# A helical minibinder against an NADPH-dependent FMN reductase-like protein

The target, an NADPH-dependent FMN reductase-like domain-containing protein: MKVLAIQTSANDDGLTARCAQTALEGAQSAGAEIELVHLNQLNIKHCQACERGWGICRTENRCIIDDDDFEPLRQKMNAADGLVFASPSYFQDISESARRFLDRLRRCEARRKDGSPLGDKPIIGIGAAGGSGAGAANTSLTLEMYFRRIGLKIADLFPITRFNADYKLKAIHEAGRRLIAK

The starting 91-residue minibinder: SVFEAQLAQVDGLMNGFDVEMLIEDAVDNAEEALKAAGGKSKSLKKFIKDLKDLGFKVHQAIRQGQLKNRRLLEEFKAELKQVLRDFLASN

This is the structural model for those sequences.
């Protein structure tokens, strides 16, 4: 079984990335194959709101932009048995790169007649506030809104700061361990 | 009607993402209604156009980092209520 984590901070060594890796270590301890994707190393273009938002993404369940890393990443998500998605808190919101990806993803997935391949897939959401600690909860709630629109099964949500990371990372590891067991 | 239920939900929307999602759901419902009317309802066609135009404004605001802008949120909610009310008054 495979667990994919996507971390969306520009800092590949920061709190956000550490949270994602910790969840993966939990999953690996339960026998999962694991993969970490650093979203900001990928070329993912903005949603263009084709046809004012009513383009082929809604009728063909694919984005018309097919010359970047969006579709290969979406296919990795489809192939995974469990997911982890971690965003830093930027002004109490998800990162710009996370928004780019999730906007295109929800447009492809949210309105499928036959359901999304992502439906019922368990996901851990992580909202990380490494600086002042502000915004972790709001970031986590923004992730929840996207996950529910896409149809993912939310296994857990973790607002986390540098002030509570020592015990929250233990909980994140345990959530990762349980992610594919059930 | 489904549109009356959606109108009742507008005041409770907390951010631009929820507004955009309600608009998208309203367009879907209106397009199904237009299909059932054989594609010939002027009021449904106007309603769909007005919803799509508003949805595009909301999308642009979200893309520009305005997801949590309270003033803009209230303006979008007011516009959405007016679009829904105008349609309901014509039907």
């Amino acid at each position: 079984m495979k667990v994919l984590a996507i971390q969306t901070s520009a800092n590949d060594d920061g709190l956000t990335a550490r949270c994602a890796q910790t969840a993966l270590e939990g999953a690996q301890s339960a026998g999962a194959e694991i993969e970490l994707v650093h979203l900001n190393q990928l070329n993912i273009k903005h949603c263009q709101a084709c046809e004012r938002g009513w383009g082929i993404c809604r009728t063909e369940n694919r984005c018309i932009i097919d010359d970047d890393d969006f579709e290969p990443l979406r296919q990795k998500m489809n192939a995974a048995d469990g997911l982890v998605f971690a965003s830093p808190s930027y002004f109490q919101d998800i990162s710009e790169s996370a928004r780019r990806f999730l906007d295109r993803l929800r447009r492809c997935e949210a309105r499928r007649k036959d359901g999304s391949p992502l439906g019922d897939k368990p996901i851990i959401g992580i909202g990380a506030a490494g600086g002042s600690g502000a915004g972790a909860a709001n970031t986590s709630l923004t992730l929840e809104m996207y996950f529910r629109r896409i149809g993912l099964k939310i296994a857990d949500l973790f607002p986390i700061t540098r002030f509570n990371a020592d015990y929250k990372l233990k909980a994140i590891h345990e959530a990762g361990r349980r992610l594919i067991a059930k | 009607s489904v549109f009356e239920a959606q109108l009742a939900q507008v005041d409770g929307l907390m951010n631009g993402f929820d507004v955009e999602m309600l608009i998208e759901d309203a367009v879907d419902n209106a397009e199904e209604a237009l299909k059932a009317a054989g594609g010939k309802s002027k009021s449904l066609k106007k309603f769909i156009k007005d919803l799509k135009d508003l949805g595009f404004k909301v999308h642009q605001a979200i893309r520009q980092g305005q997801l949590k802008n309270r003033r803009l949120l209230e303006e979008f909610k007011a516009e959405l209520k007016q679009v829904l009310r105008d349609f309901l008054a014509s039907n």

The target site is rich in arginine, with R58, R99, R106, R107 and R149 on helices and R52 and R111 in loops. Its C47, A49, W54, M145 and Y146 offer surfaces for packing. The binder meets this site mainly with helices 2 and 3 and neighbouring loops. All structures and effects described here are computed, not measured. Each mutant is compared with the parent sequence, the best design up to that point.

## Helix 3 and its neighbours

V27I+I62T is predicted to destabilize the complex. Binder position 27 rests on the target's W54 with either side chain, while T62 packs against the target's R99, which I62 only grazed. Elsewhere, binder F17 and E24 lose hold of target R149, and binder N15 leaves target M145. These losses may explain the result, but neither change can be singled out.

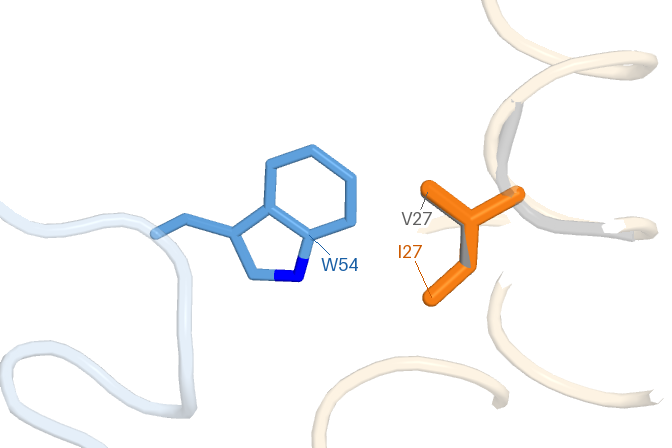
V27I beside target W54, with the old binder superposed on the new pose; the old side chain is gray, the new orange and target residues blue. Throughout, dashed lines are the polar contacts of just the one model drawn; the text goes by what most predictions agree on, which may be fewer bonds.

F56E gives weaker predicted binding than the parent sequence. The phenylalanine lies against the target's A49 and R52, whereas glutamate keeps only R52 and forms a salt bridge with it. An exposed charge pair apparently does not replace a flat ring against the arginine.

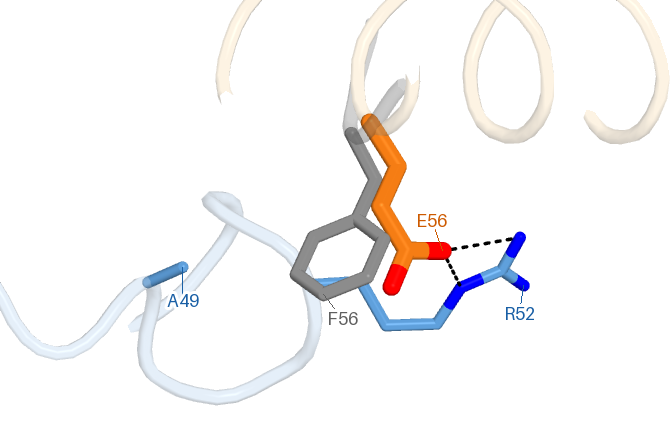
F56E with target A49 and R52.

With L67K in place, the binder is expected to bind worse. The loop leucine only brushes the target's D93 and T142, and lysine settles against D93 without a salt bridge. Binder F17 meanwhile loses target R106 and R149, and binder N15 loses target M145, suggesting that the lysine disturbs nearby packing.

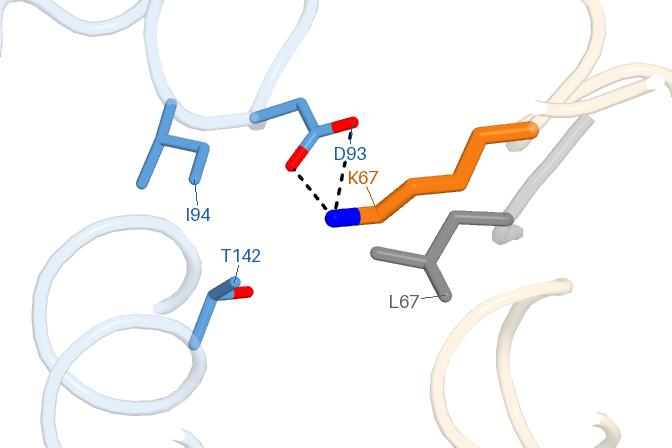
L67K with target D93, I94 and T142.

If tested, H59L should come out ahead of the parent sequence, according to the prediction. Leucine keeps the target's A49 but gives up histidine's contact with C47 and hydrogen bond to R107. The benefit may be indirect, since binder I23 now packs on target W54 and binder K52 makes a backbone hydrogen bond to it. H59L is carried forward.

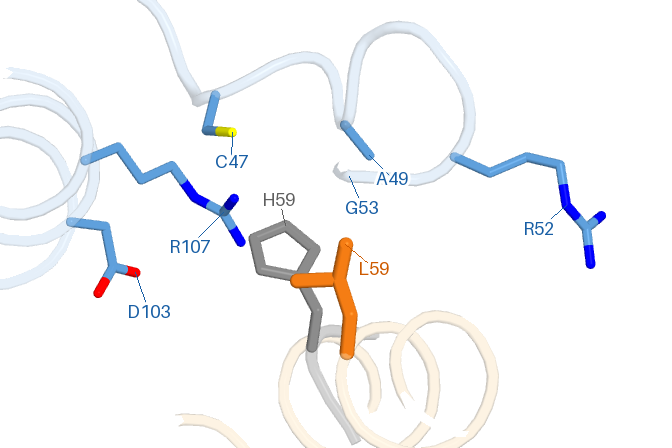
H59L with target C47, A49, R52, G53, D103 and R107.

Q64R is predicted to stabilize the complex and is also kept. Neither side chain touches the target consistently, so direct contacts do not explain the gain, although binder E24 acquires a salt bridge to target R111.

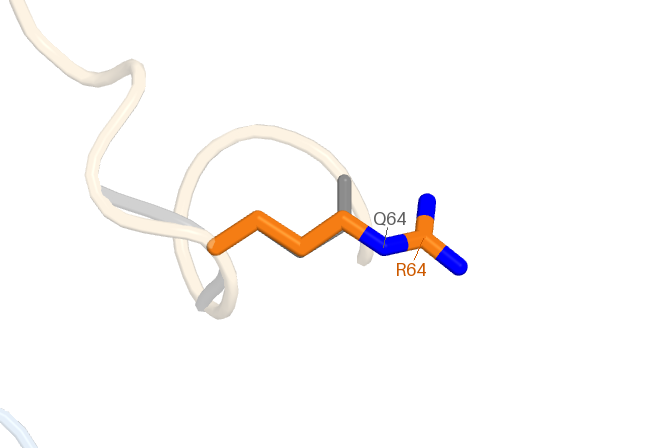
Q64R, with the old binder superposed on the new pose and no target residue near enough to draw.

## The target's arginines and the residues facing them

E20Q+K52E is weaker than the parent sequence in the model. Binder E20 forms salt bridges with the target's R106, R107 and R149, while Q20 merely grazes R106. Binder position 52 retains its packing and backbone hydrogen bond with target W54. Neutralizing E20 is therefore the likelier cause, though the changes are not separated.

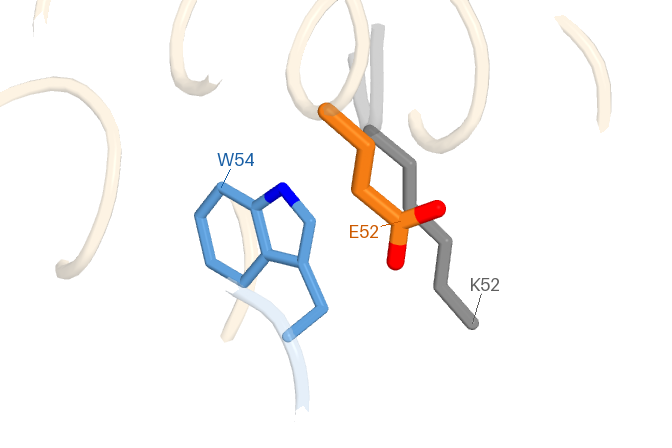
K52E beside target W54.

With M21E+R63L, the binder is expected to bind better, and this mutant becomes the parent sequence. E21 replaces methionine's packing on the target's R149 with a salt bridge. Binder R63 lay along target residues H46 to A49, hydrogen bonding to their backbone, whereas L63 packs on the target's C47 and D103. Both changes reduce the binder's net charge, which may suit so basic a site, but their shares of the gain are unknown.

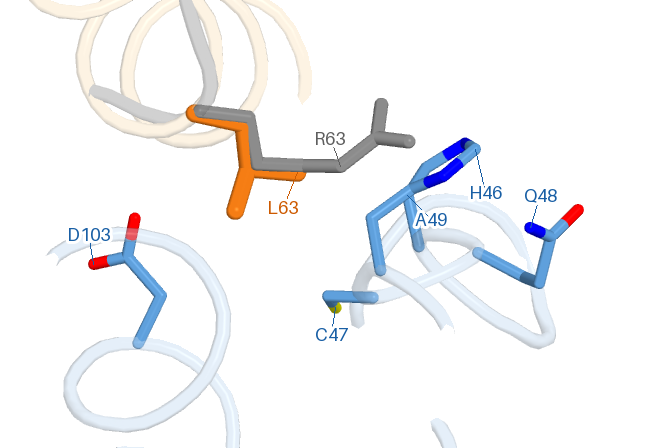
R63L with target H46, C47, Q48, A49 and D103.

F56H should come out level with the parent sequence, by prediction, and is not adopted. Histidine loses the target's A49 but still packs on R52 and adds a hydrogen bond to it. Set beside F56E, this suggests that a ring against R52 matters more than the A49 contact.

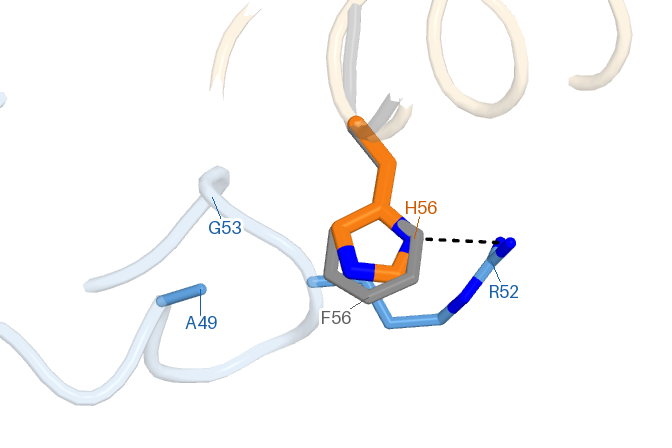
F56H with target A49, R52 and G53.

I62V leaves the predicted stability of the complex unchanged. Isoleucine here packs on the target's R106, while the shorter valine only skims R99, D103, R106 and Y146. Close packing at this position seems dispensable.

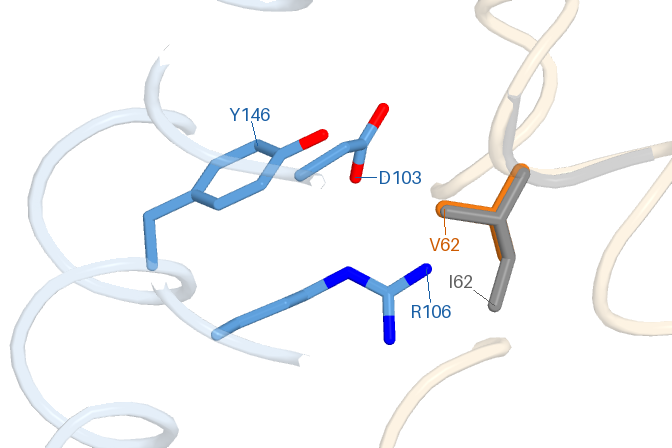
I62V with target D103, R106 and Y146.

E21Q is modelled as equivalent to the parent sequence. The salt bridge to the target's R149 becomes a hydrogen bond, so a neutral polar partner appears sufficient. The earlier gain from M21E+R63L thus probably does not depend on a charge at position 21.

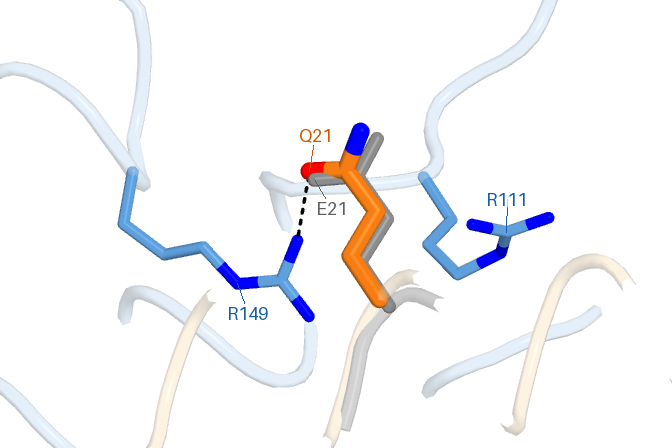
E21Q with target R111 and R149.

## The patch around target M145

With K68R, the binder is expected to bind about the same. Both side chains pack on the target's M145 and hydrogen bond to T142, while a further hydrogen bond moves from the backbone of target N138 to that of Q92. Either long, basic residue seems able to serve.

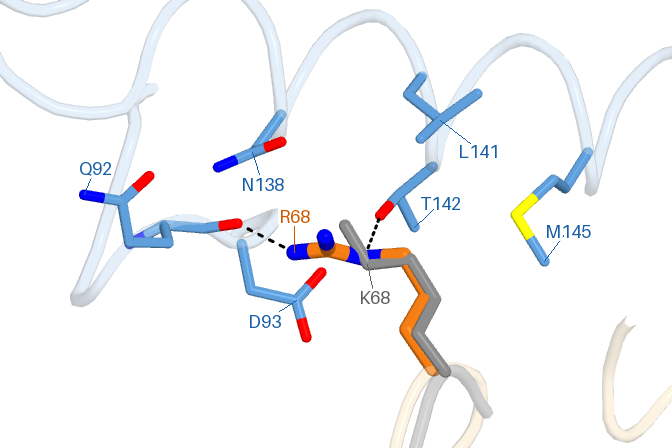
K68R with target Q92, D93, N138, L141, T142 and M145.

If tested, F17A is predicted to fall behind the parent sequence. The phenylalanine sits among the target's R106, M145, Y146 and R149, where a ring can meet both nonpolar side chains and the flat faces of arginines. Alanine hardly reaches R149, and new packing by binder E21 on that residue apparently cannot compensate.

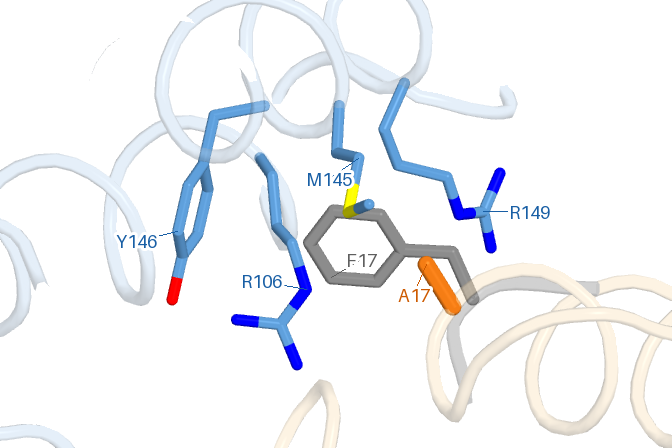
F17A with target R106, M145, Y146 and R149.

## The two helices and the adjoining loop

L59H, which restores the starting residue, leaves the complex about as stable in the prediction. Histidine keeps leucine's packing on the target's A49 and R107 and adds a hydrogen bond to R106. Leucine's earlier advantage therefore seems to depend on the surrounding sequence, which has since changed.

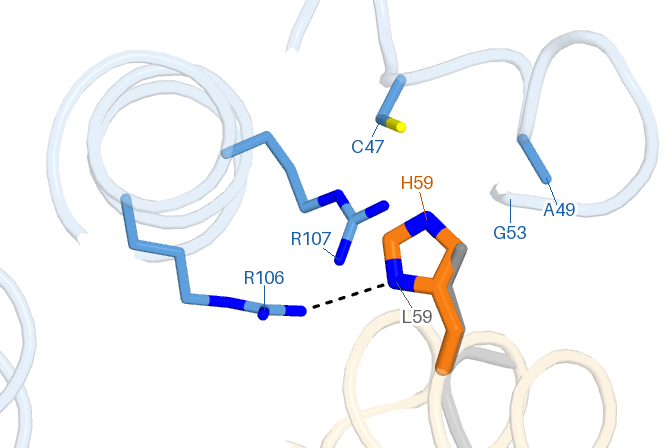
L59H with target C47, A49, G53, R106 and R107.

R64F and the parent sequence are computed to be equivalent. Arginine only brushes the target's R99, and phenylalanine makes no lasting contact. A positive charge appears unnecessary here, and the earlier gain from Q64R remains unexplained.

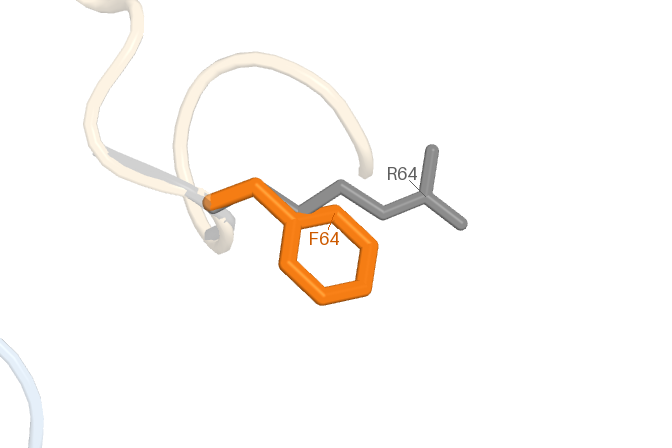
R64F, with no target residue near enough to draw.

With E20D+K52L, the binder is expected to bind far worse. The parent sequence links binder E20 to the target's R106, R107 and R149, and binder K52 to its W54, but the mutant cannot be placed reliably, so its contacts are unknown. Aspartate may be too short for the arginine cluster, although K52L could also be responsible.

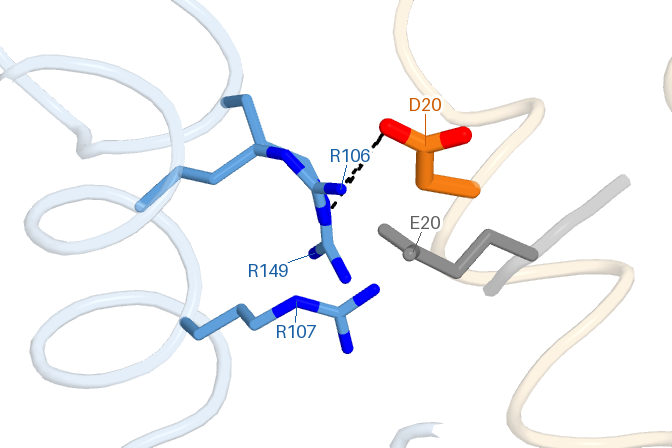
E20D with target R106, R107 and R149.

L67V is predicted to finish level with the parent sequence. Leucine now packs on the target's M145 and Y146, and valine retains M145. A smaller nonpolar residue thus seems acceptable where lysine, in an earlier background, was unfavorable.

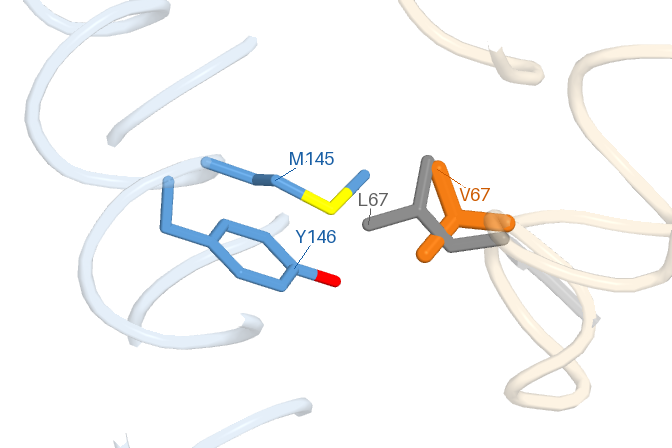
L67V with target M145 and Y146.

L59N leaves the modelled stability of the complex unchanged. Asparagine exchanges packing on the target's A49 and R107 for a hydrogen bond to R106, and binder K68 gains contact with target L141. In this background, a polar contact can apparently stand in for leucine's packing.

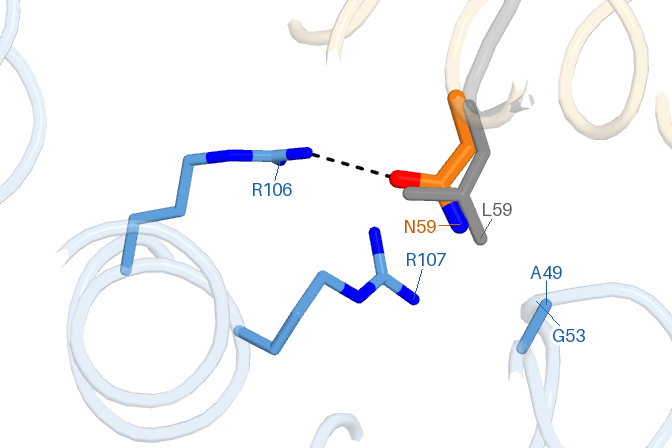
L59N with target A49, G53, R106 and R107.

## The interface as a whole

The best design carries M21E+H59L+R63L+Q64R. It is predicted to bind far better than the starting design, with a confidently modelled interface.

Its sequence is: SVFEAQLAQVDGLMNGFDVEELIEDAVDNAEEALKAAGGKSKSLKKFIKDLKDLGFKVLQAILRGQLKNRRLLEEFKAELKQVLRDFLASN

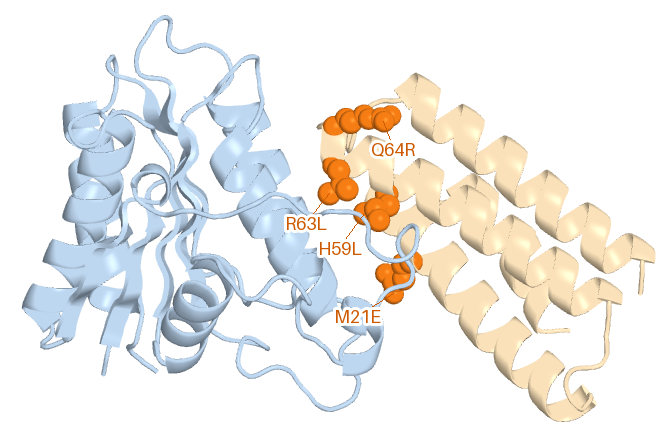
The final complex, with the target in pale blue, the binder in pale orange and side chains that differ from the start as orange spheres.

The predictions favor an acidic face on helix 2, with binder E20, E24, D25 and D28 pairing with the target's R58, R106, R107, R111 and R149. Glutamate is the safest choice at position 20, although both mutants altering it also change position 52. Position 21 accepts glutamate or glutamine against target R149.

They also favor a large ring at binder position 17, against the target's M145, Y146 and flanking arginines, and phenylalanine or histidine at position 56, against target R52. Binder I23, V27 and K52 cover target W54, and L63 packs on target C47, though none of these is tested alone. In the binder's loop, position 67 suits leucine or valine and position 68 lysine or arginine. Positions 59, 62 and 64 tolerate the alternatives tried in the final background.

The changes to avoid, on these predictions, are alanine at 17, glutamate at 56, lysine at 67, and the pairs V27I+I62T, E20Q+K52E and especially E20D+K52L.